# Notebook: a Nanobody Against an FHA Domain-Containing Protein

Target, an FHA domain-containing protein from Planctomycetia: MLAKLIPLNDGPAITITRDVTVVGRKKGLCDLFIDHPSVSKLHCIVARTDGLLFIRDLGSTNGTKVNGQRVLRGAILPGDELAFAKVKYKVFLGPDDPSPRPEEIDHDERTECNLPATPPPDSGEFYFIEDDDD

Starting nanobody, numbered sequentially along the chain: QVQLVESGGRLVQTGGSLRLSCAASGDTLLTLIDGWFRQAPGKEREFVAAINDFIQKTYYADSVAGRFTISRDNAKNTVALQMNSLKPEDTAIYYCAASLGLDYRGEYDYWGQGTQVTVSS

The two are predicted to dock like this:
């Protein structure tokens, strides 16, 4: 299984290669370091298992969201939007690529699942800046 | 470091029920699988049950399937083993364990000290 987080903003795609990836803002504690003030020091765990990605929020201040909805844990499907606080990614899950080509991701937007997301409750409009013990 | 403390082991009659509990403390956010193992006198420690709450799956040894139920209370950070229809063969020291990995058959990184369960005729 090839698993990638493709930023919705600027930045390179991230390949998830570990079975267990700890995501957060604190170097030395995390396998995936995200340098954004809204991301908690220990934000989320991403696991590769059973041919899928699974996530578990680690009690983050601003939450982990899937398709705009805050979740504590769950499976991540191909094409889902995964957000660690304000930092958003499109999830790619596909077969391994034995002959890697740039832009190998199946970029067929014509078949996108454009399901309207249920808007989150209005309680989720604010983001807190995580203040480190610098 | 994770500390695991089992409780609830005691003497019980054949056919009876018993609930074991495992309290976890310390840096428990990164543990992914909780397990119960047991060791009878003169035997090797054997797998009993595991829960991967991360993907919401439970696993049982064949000898206990249908009689034992593992569960996790994330708010209290405890893992329980409900044991029903107990048999003398279930007599053992029961150990709670926790793993940082995703394979319930793999190595467990943290272990409790054990609690004695004795099932009498």
């Amino acid at each position: 299984m090839l698993a990638k987080l493709i930023p919705l903003n600027d930045g390179p795609a991230i390949t998830i290669t570990r079975d267990v990836t700890v995501v957060g803002r604190k170097k030395g504690l995390c396998d995936l370091f995200i340098d954004h003030p809204s991301v908690s020091k220990l934000h989320c765990i991403v696991a590769r298992t059973d041919g899928l990605l699974f996530i578990r929020d680690l009690g983050s201040t601003n939450g982990t969201k899937v398709n705009g909805q805050r979740v504590l844990r769950g499976a991540i499907l191909p094409g889902d939007e995964l957000a660690f606080a304000k930092v958003k990614y499109k999830v790619f899950l596909g077969p391994d690529d034995p002959s890697p080509r740039p832009e190998e991701i199946d970029h067929d937007e014509r078949t996108e699942c454009n399901l309207p997301a249920t808007p989150p409750p209005d309680s989720g409009e604010f983001y807190f800046i995580e203040d480190d013990d610098d | 470091q994770v500390q695991l403390v089992e409780s609830g082991g005691r003497l019980v009659q054949t056919g009876g029920s018993l609930r074991l509990s495992c309290a976890a403390s310390g840096d428990t956010l990164l543990t992914l699988i909780d397990g119960w193992f047991r060791q009878a006198p003169g035997k090797e420690r054997e797998f009993v049950a595991a829960i991967n709450d991360f993907i919401q799956k439970t696993y049982y040894a064949d000898s206990v399937a249908g009689r034992f139920t593992i569960s996790r209370d994330n708010a209290k950070n405890t893992v329980a083993l409900q044991m029903n229809s107990l048999k003398p063969e279930d007599t053992a020291i029961y150990y709670c364990a926790a793993s940082l990995g995703l394979d319930y058959r793999g190595e467990y990184d943290y272990w409790g000290q054990g609690t004695q369960v004795t099932v009498s005729s």

The structures and binding effects described here are all computed estimates, not measurements, and would need experiments to confirm them.

## 1. Leu30Gln

The first variant carries one mutation in CDR1, Leu30Gln. It ranks lower than the baseline, which remains the starting design. There, Leu30 sits against the target's Val22 and Ile45, two nonpolar strand residues. The variant's modelled pose is too uncertain to show where Gln30 goes. A likely reason for the drop is polarity: glutamine brings an amide to a spot where the target offers mainly hydrocarbon.

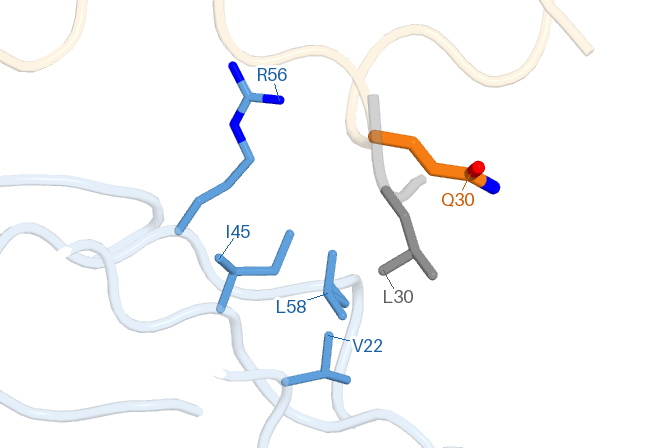
Close-up of Leu30Gln, with the old side chain in gray, the new one in orange and the target's Val22, Ile45, Arg56 and Leu58 in blue. In every panel, a dashed line is a polar contact in that particular model; a bond that most other predictions lack is treated as absent in the text.

## 2. Phe54Ile, Gln56Gly, Leu100Phe

This variant combines Phe54Ile and Gln56Gly in CDR2 with Leu100Phe in CDR3. It ranks lower, so the starting design stays the baseline. Phe54 covers the target's Ala47, Phe54, Ile55 and Arg56, whereas Gln56 and Leu100 make only marginal contact, with Arg73 and Val20 respectively. The new contacts cannot be read reliably. Isoleucine is smaller than phenylalanine and may cover less of that patch, but three mutations arrive together and their effects cannot be separated.

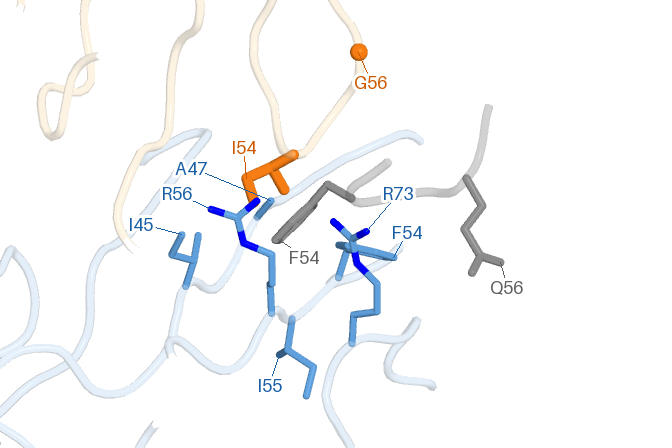
Close-up of Phe54Ile and Gln56Gly, with the target's Ile45, Ala47, Phe54, Ile55, Arg56 and Arg73.

## 3. Leu29Phe, Thr31Val, Phe54Tyr

Two CDR1 mutations, Leu29Phe and Thr31Val, join Phe54Tyr in CDR2. The variant ranks far lower, and the starting design is kept. In that baseline, residues 29 and 31 each hydrogen-bond to the target's Arg56 through their backbones, so their side chains are not what makes those bonds. Phe54 lies on the nonpolar patch. Tyrosine would add a polar hydroxyl there, a possible cost, but no dependable pose shows which mutation does the damage.

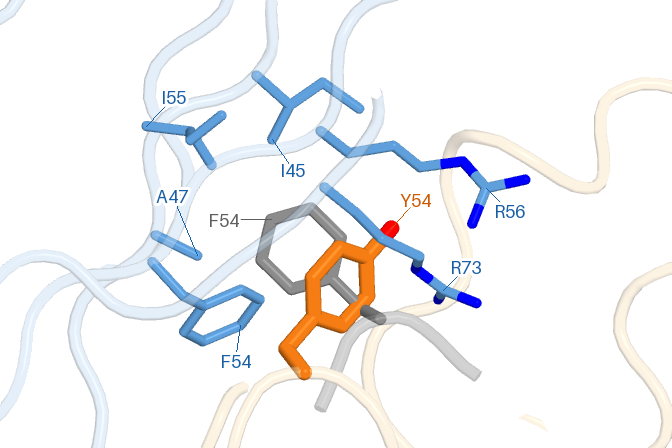
Close-up of Phe54Tyr, with the target's Ile45, Ala47, Phe54, Ile55, Arg56 and Arg73.

## 4. Thr31Trp, Phe54Gln

Here Thr31Trp in CDR1 is paired with Phe54Gln in CDR2. The result ranks far lower than the baseline, still the starting design. Thr31 contributes a backbone hydrogen bond to Arg56 of the target, and Phe54 contributes broad nonpolar contact. Glutamine is polar and probably suits that patch poorly. Tryptophan is also much bulkier than threonine, and with no trustworthy pose the blame cannot be divided.

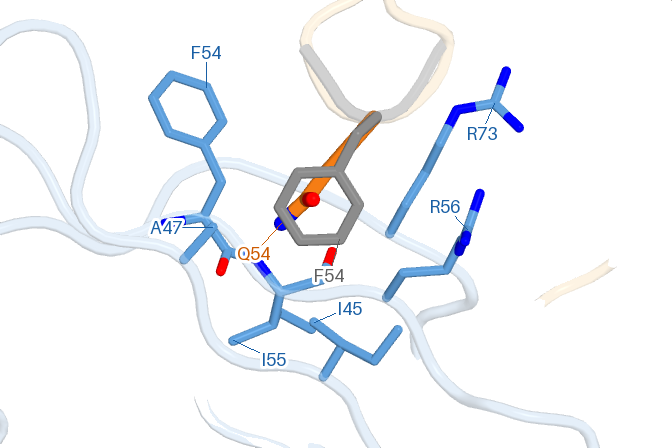
Close-up of Phe54Gln laid onto the earlier design's pose, with the target's Ile45, Ala47, Phe54, Ile55, Arg56 and Arg73.

## 5. Thr31Leu, Asp53Gln, Phe54Met

This variant joins Thr31Leu in CDR1 to Asp53Gln and Phe54Met in CDR2. It ranks higher and becomes the new baseline. Leu31 keeps the backbone hydrogen bond to the target's Arg56. At position 53, a salt bridge with Arg73 gives way to a hydrogen bond with Arg56. Met54 holds all of Phe54's contacts and adds Ile45, while the binder's Asn52 gains a hydrogen bond to Thr49 and its Ile55 reaches Asp50. Methionine's long, nonpolar side chain plausibly suits the patch, though the gain belongs to the three mutations jointly.

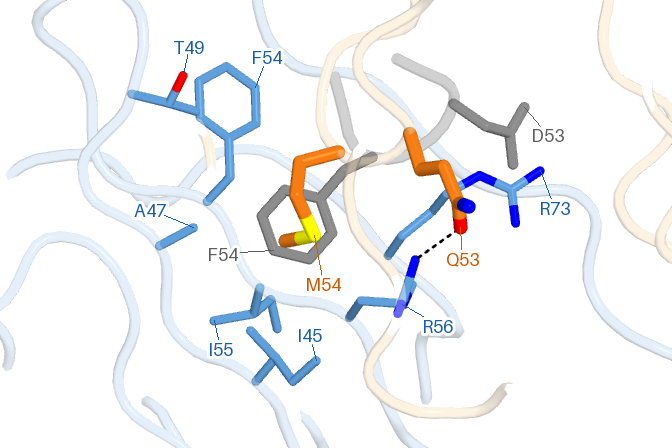
Close-up of Phe54Met and Asp53Gln, with the target's Ile45, Ala47, Thr49, Phe54, Ile55, Arg56 and Arg73.

## 6. Leu29Phe

Leu29Phe now appears alone. It ranks lower than the baseline, so Leu29 stays. The backbone hydrogen bond to the target's Arg56 survives, and Phe29 even gains contact with Leu42, a nonpolar loop residue. The listed contacts therefore do not explain the loss; the cost of fitting a bulkier aromatic ring is one possibility.

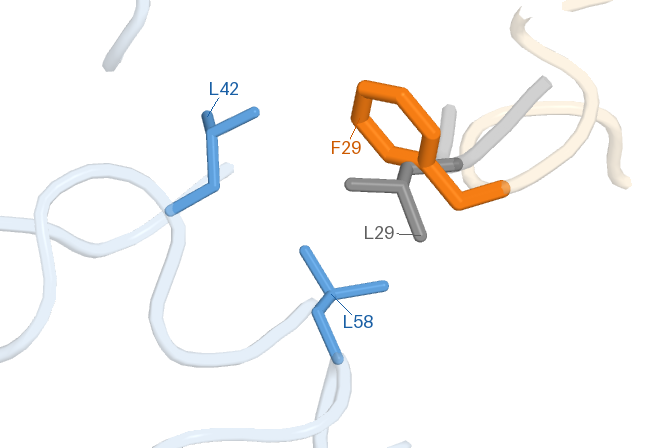
Close-up of Leu29Phe, with the target's Leu42 and Leu58.

## 7. Met54Ile, Ile55Phe

Two neighbours in CDR2 change together: Met54Ile and Ile55Phe. The variant ranks far lower, and the baseline is unchanged. Met54 spans the target's Ile45, Ala47, Phe54, Ile55 and Arg56, while the binder's Ile55 touches Asp50 and Phe54. Isoleucine is shorter than methionine and may not reach as much of the patch. Phenylalanine at 55 could also be at fault, and the uncertain pose does not help to choose.

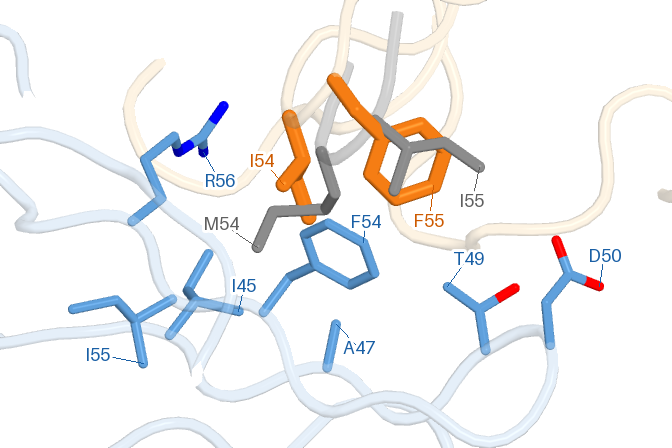
Close-up of Met54Ile and Ile55Phe, with the target's Ile45, Ala47, Thr49, Asp50, Phe54, Ile55 and Arg56.

## 8. Leu31Ile, Ile55Phe

Ile55Phe returns, this time with Leu31Ile in CDR1. Again the variant ranks far lower, leaving the baseline in place. Leu31 bonds to the target's Arg56 through its backbone, and Ile55 rests against Asp50 and Phe54. Bulk at position 55 is a reasonable suspect, since Ile55Phe is common to both this variant and the previous one, but it has not been tried alone. The new contacts remain unresolved.

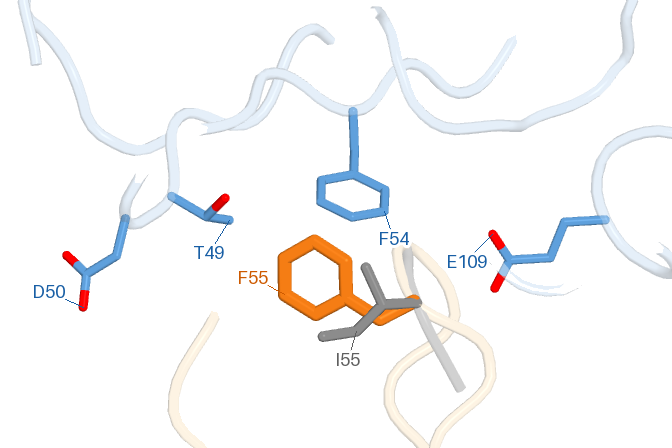
Close-up of Ile55Phe, with the target's Thr49, Asp50, Phe54 and Glu109.

## 9. Leu29Phe, Ile55Leu, Leu102Phe

One mutation falls in each CDR: Leu29Phe, Ile55Leu and Leu102Phe. The combination ranks far lower and is not carried forward. In the baseline, Leu102 in CDR3 lies against the target's Asp19 and Val20. A large aromatic ring may be hard to accommodate there. Leu29Phe already ranks lower by itself, so it may contribute; the shares of the other two are unknown, and the pose is unreliable.

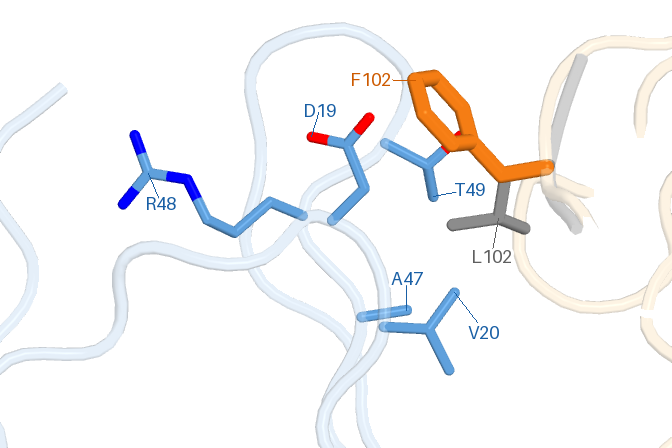
Close-up of Leu102Phe laid onto the earlier design's pose, with the target's Asp19, Val20, Ala47, Arg48 and Thr49.

## 10. Leu32Val

A single CDR1 mutation, Leu32Val, makes this variant. It ranks far lower, so Leu32 is retained. That leucine packs against Val20, a nonpolar strand residue of the target. Valine is still nonpolar but smaller, and probably fills the space less well. The model gives no firm placement for it.

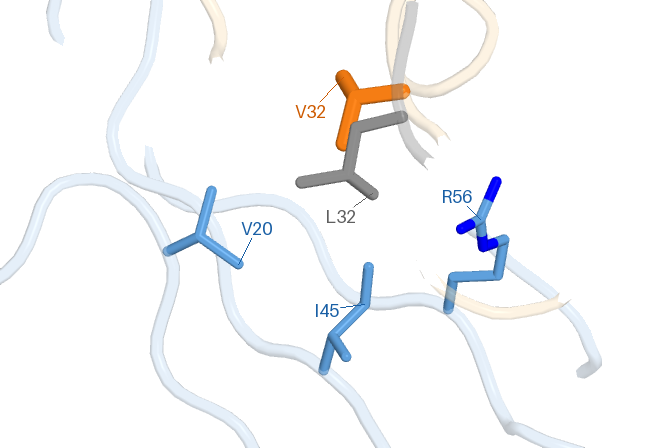
Close-up of Leu32Val, with the target's Val20, Ile45 and Arg56.

## 11. Leu32Ile

The same position now takes isoleucine, Leu32Ile. This variant ranks higher and becomes the new baseline. Ile32 keeps the contact with the target's Val20. Elsewhere, the hydrogen bonds from Asn52 to Thr49 and from Gln53 to Arg56 disappear, as does the contact between the binder's Ile55 and Asp50. The contact list thus gives no reason for the gain. Isoleucine matches leucine in size and polarity, so a difference in shape may matter.

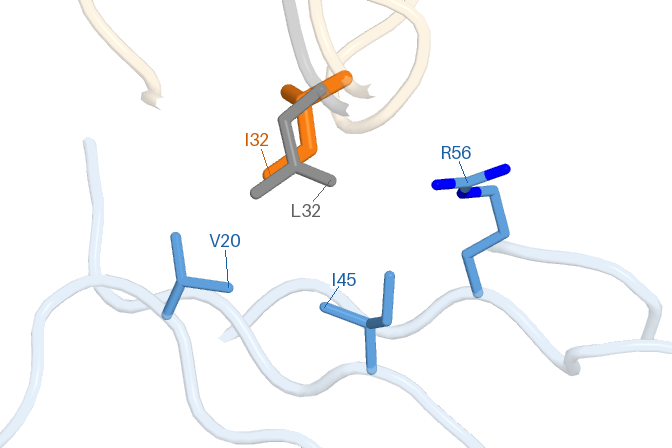
Close-up of Leu32Ile, with the target's Val20, Ile45 and Arg56.

## 12. Leu29Phe, Met54Ile, Gln56Gly

Leu29Phe in CDR1 is combined with Met54Ile and Gln56Gly in CDR2. The variant ranks far lower than the baseline, which stands. Met54 supplies broad nonpolar contact, and Gln56 rests against the target's Arg73. Glycine has no side chain with which to keep that second contact. All three mutations may weaken predicted binding, but no clear pose apportions the loss.

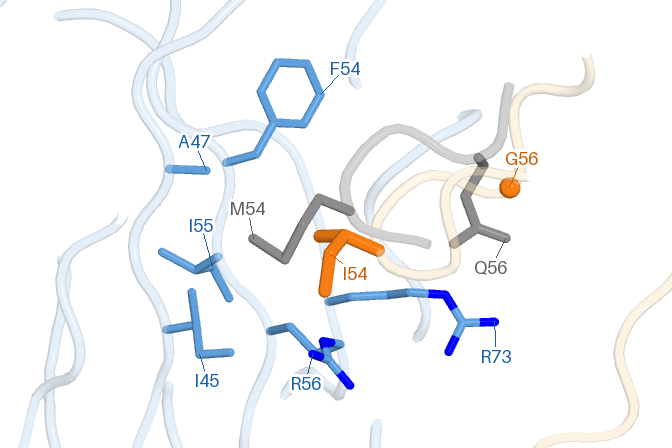
Close-up of Met54Ile and Gln56Gly laid onto the earlier design's pose, with the target's Ile45, Ala47, Phe54, Ile55, Arg56 and Arg73.

## 13. Ile32Met

Ile32Met puts a longer side chain at position 32. It ranks lower, and Ile32 stays in the baseline. Met32 touches Val20 and also Ile45 of the target, while Met54 gives up its own contact with Ile45. The Asn52 bond to Thr49 and the contact between the binder's Ile55 and Asp50 both return. More contacts do not bring a better rank here; methionine's greater flexibility may carry a cost.

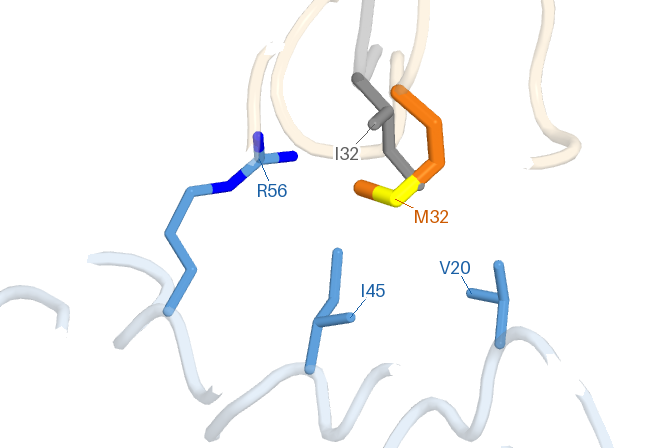
Close-up of Ile32Met, with the target's Val20, Ile45 and Arg56.

## 14. Met54Leu

Met54Leu tests the centre of CDR2 by itself. It ranks far lower, so Met54 is kept. Leu54 still meets the target's Phe54 and Arg56 but loses Ile45, Ala47 and Ile55. A new hydrogen bond from Gln56 to Arg73 does not make up for this. Leucine is nonpolar too, but shorter, which probably limits its reach.

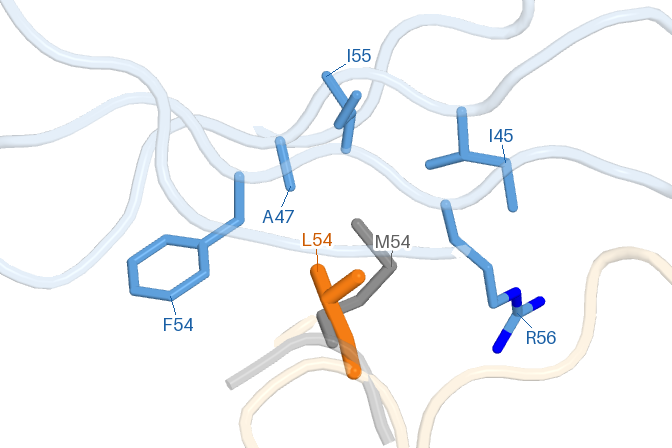
Close-up of Met54Leu, with the target's Ile45, Ala47, Phe54, Ile55 and Arg56.

## 15. Gln53Asp, Leu102Val

Gln53Asp in CDR2 is paired with Leu102Val in CDR3. The variant ranks far higher and becomes the baseline. Gln53 only grazes the target's Arg56 and Arg73, whereas Asp53 forms a salt bridge with Arg73, a natural match of opposite charges. Val102 keeps contact with Asp19 and exchanges Val20 and Ala47 for Thr49, which the binder's Ile55 now also meets. Neither mutation is tested alone, so the gain is shared.

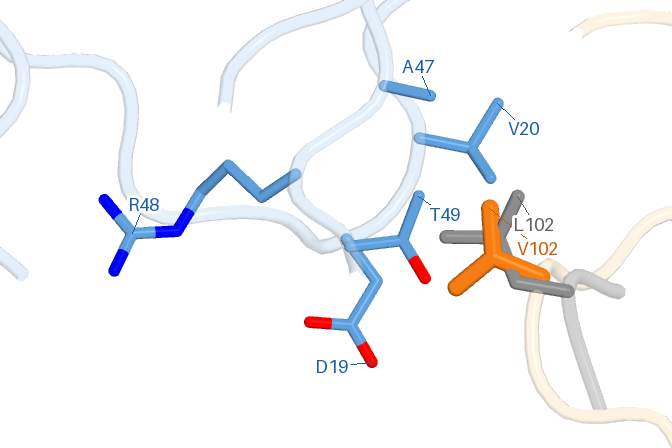
Close-up of Leu102Val, with the target's Asp19, Val20, Ala47, Arg48 and Thr49.

## The overall best

The variant with Gln53Asp and Leu102Val is the best overall, ranking far higher than the starting design in the predictions. It differs from that start by Thr31Leu, Leu32Ile, Phe54Met and Leu102Val; Asp53 is back to its original identity.

Final design: QVQLVESGGRLVQTGGSLRLSCAASGDTLLLIIDGWFRQAPGKEREFVAAINDMIQKTYYADSVAGRFTISRDNAKNTVALQMNSLKPEDTAIYYCAASLGVDYRGEYDYWGQGTQVTVSS

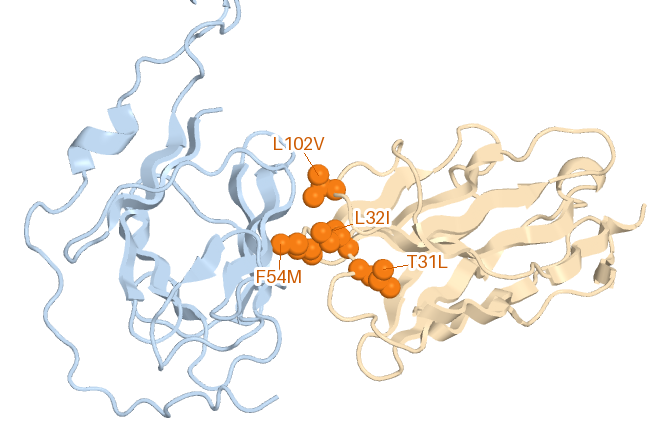
The whole final complex, with the target in pale blue, the binder in pale orange and the side chains that differ from the start as orange spheres.

## What this target wants from a binder

The predictions favor a nonpolar CDR1 and CDR2 surface flanked by well-placed charges. Position 54 is central: it wants a long, flexible, nonpolar side chain. Methionine serves best, leucine alone ranks far lower, and isoleucine, tyrosine and glutamine appear only in losing combinations.

In CDR1, position 30 favors leucine over polar glutamine, against Val22 and Ile45. Position 32, facing Val20, is sensitive to shape: isoleucine ranks above leucine and methionine, and valine falls far below leucine. Leucine suits position 29 better than phenylalanine. Leucine at 31 belongs to a winning combination, but its own effect is unproven.

Asp53 can pair with the target's Arg73, and Lys57 with Asp50. The first is only tentatively favored, because both changes at 53 came in winning combinations; the second was never varied. Valine at 102 is promising on similarly shared evidence.

The mutations to avoid are polar ones on the nonpolar patch and shortened side chains at 54. Aromatic bulk at 55 or 102 is a more tentative warning, since it was never isolated. Counting contacts is not enough: Ile32Met gains some and still ranks lower.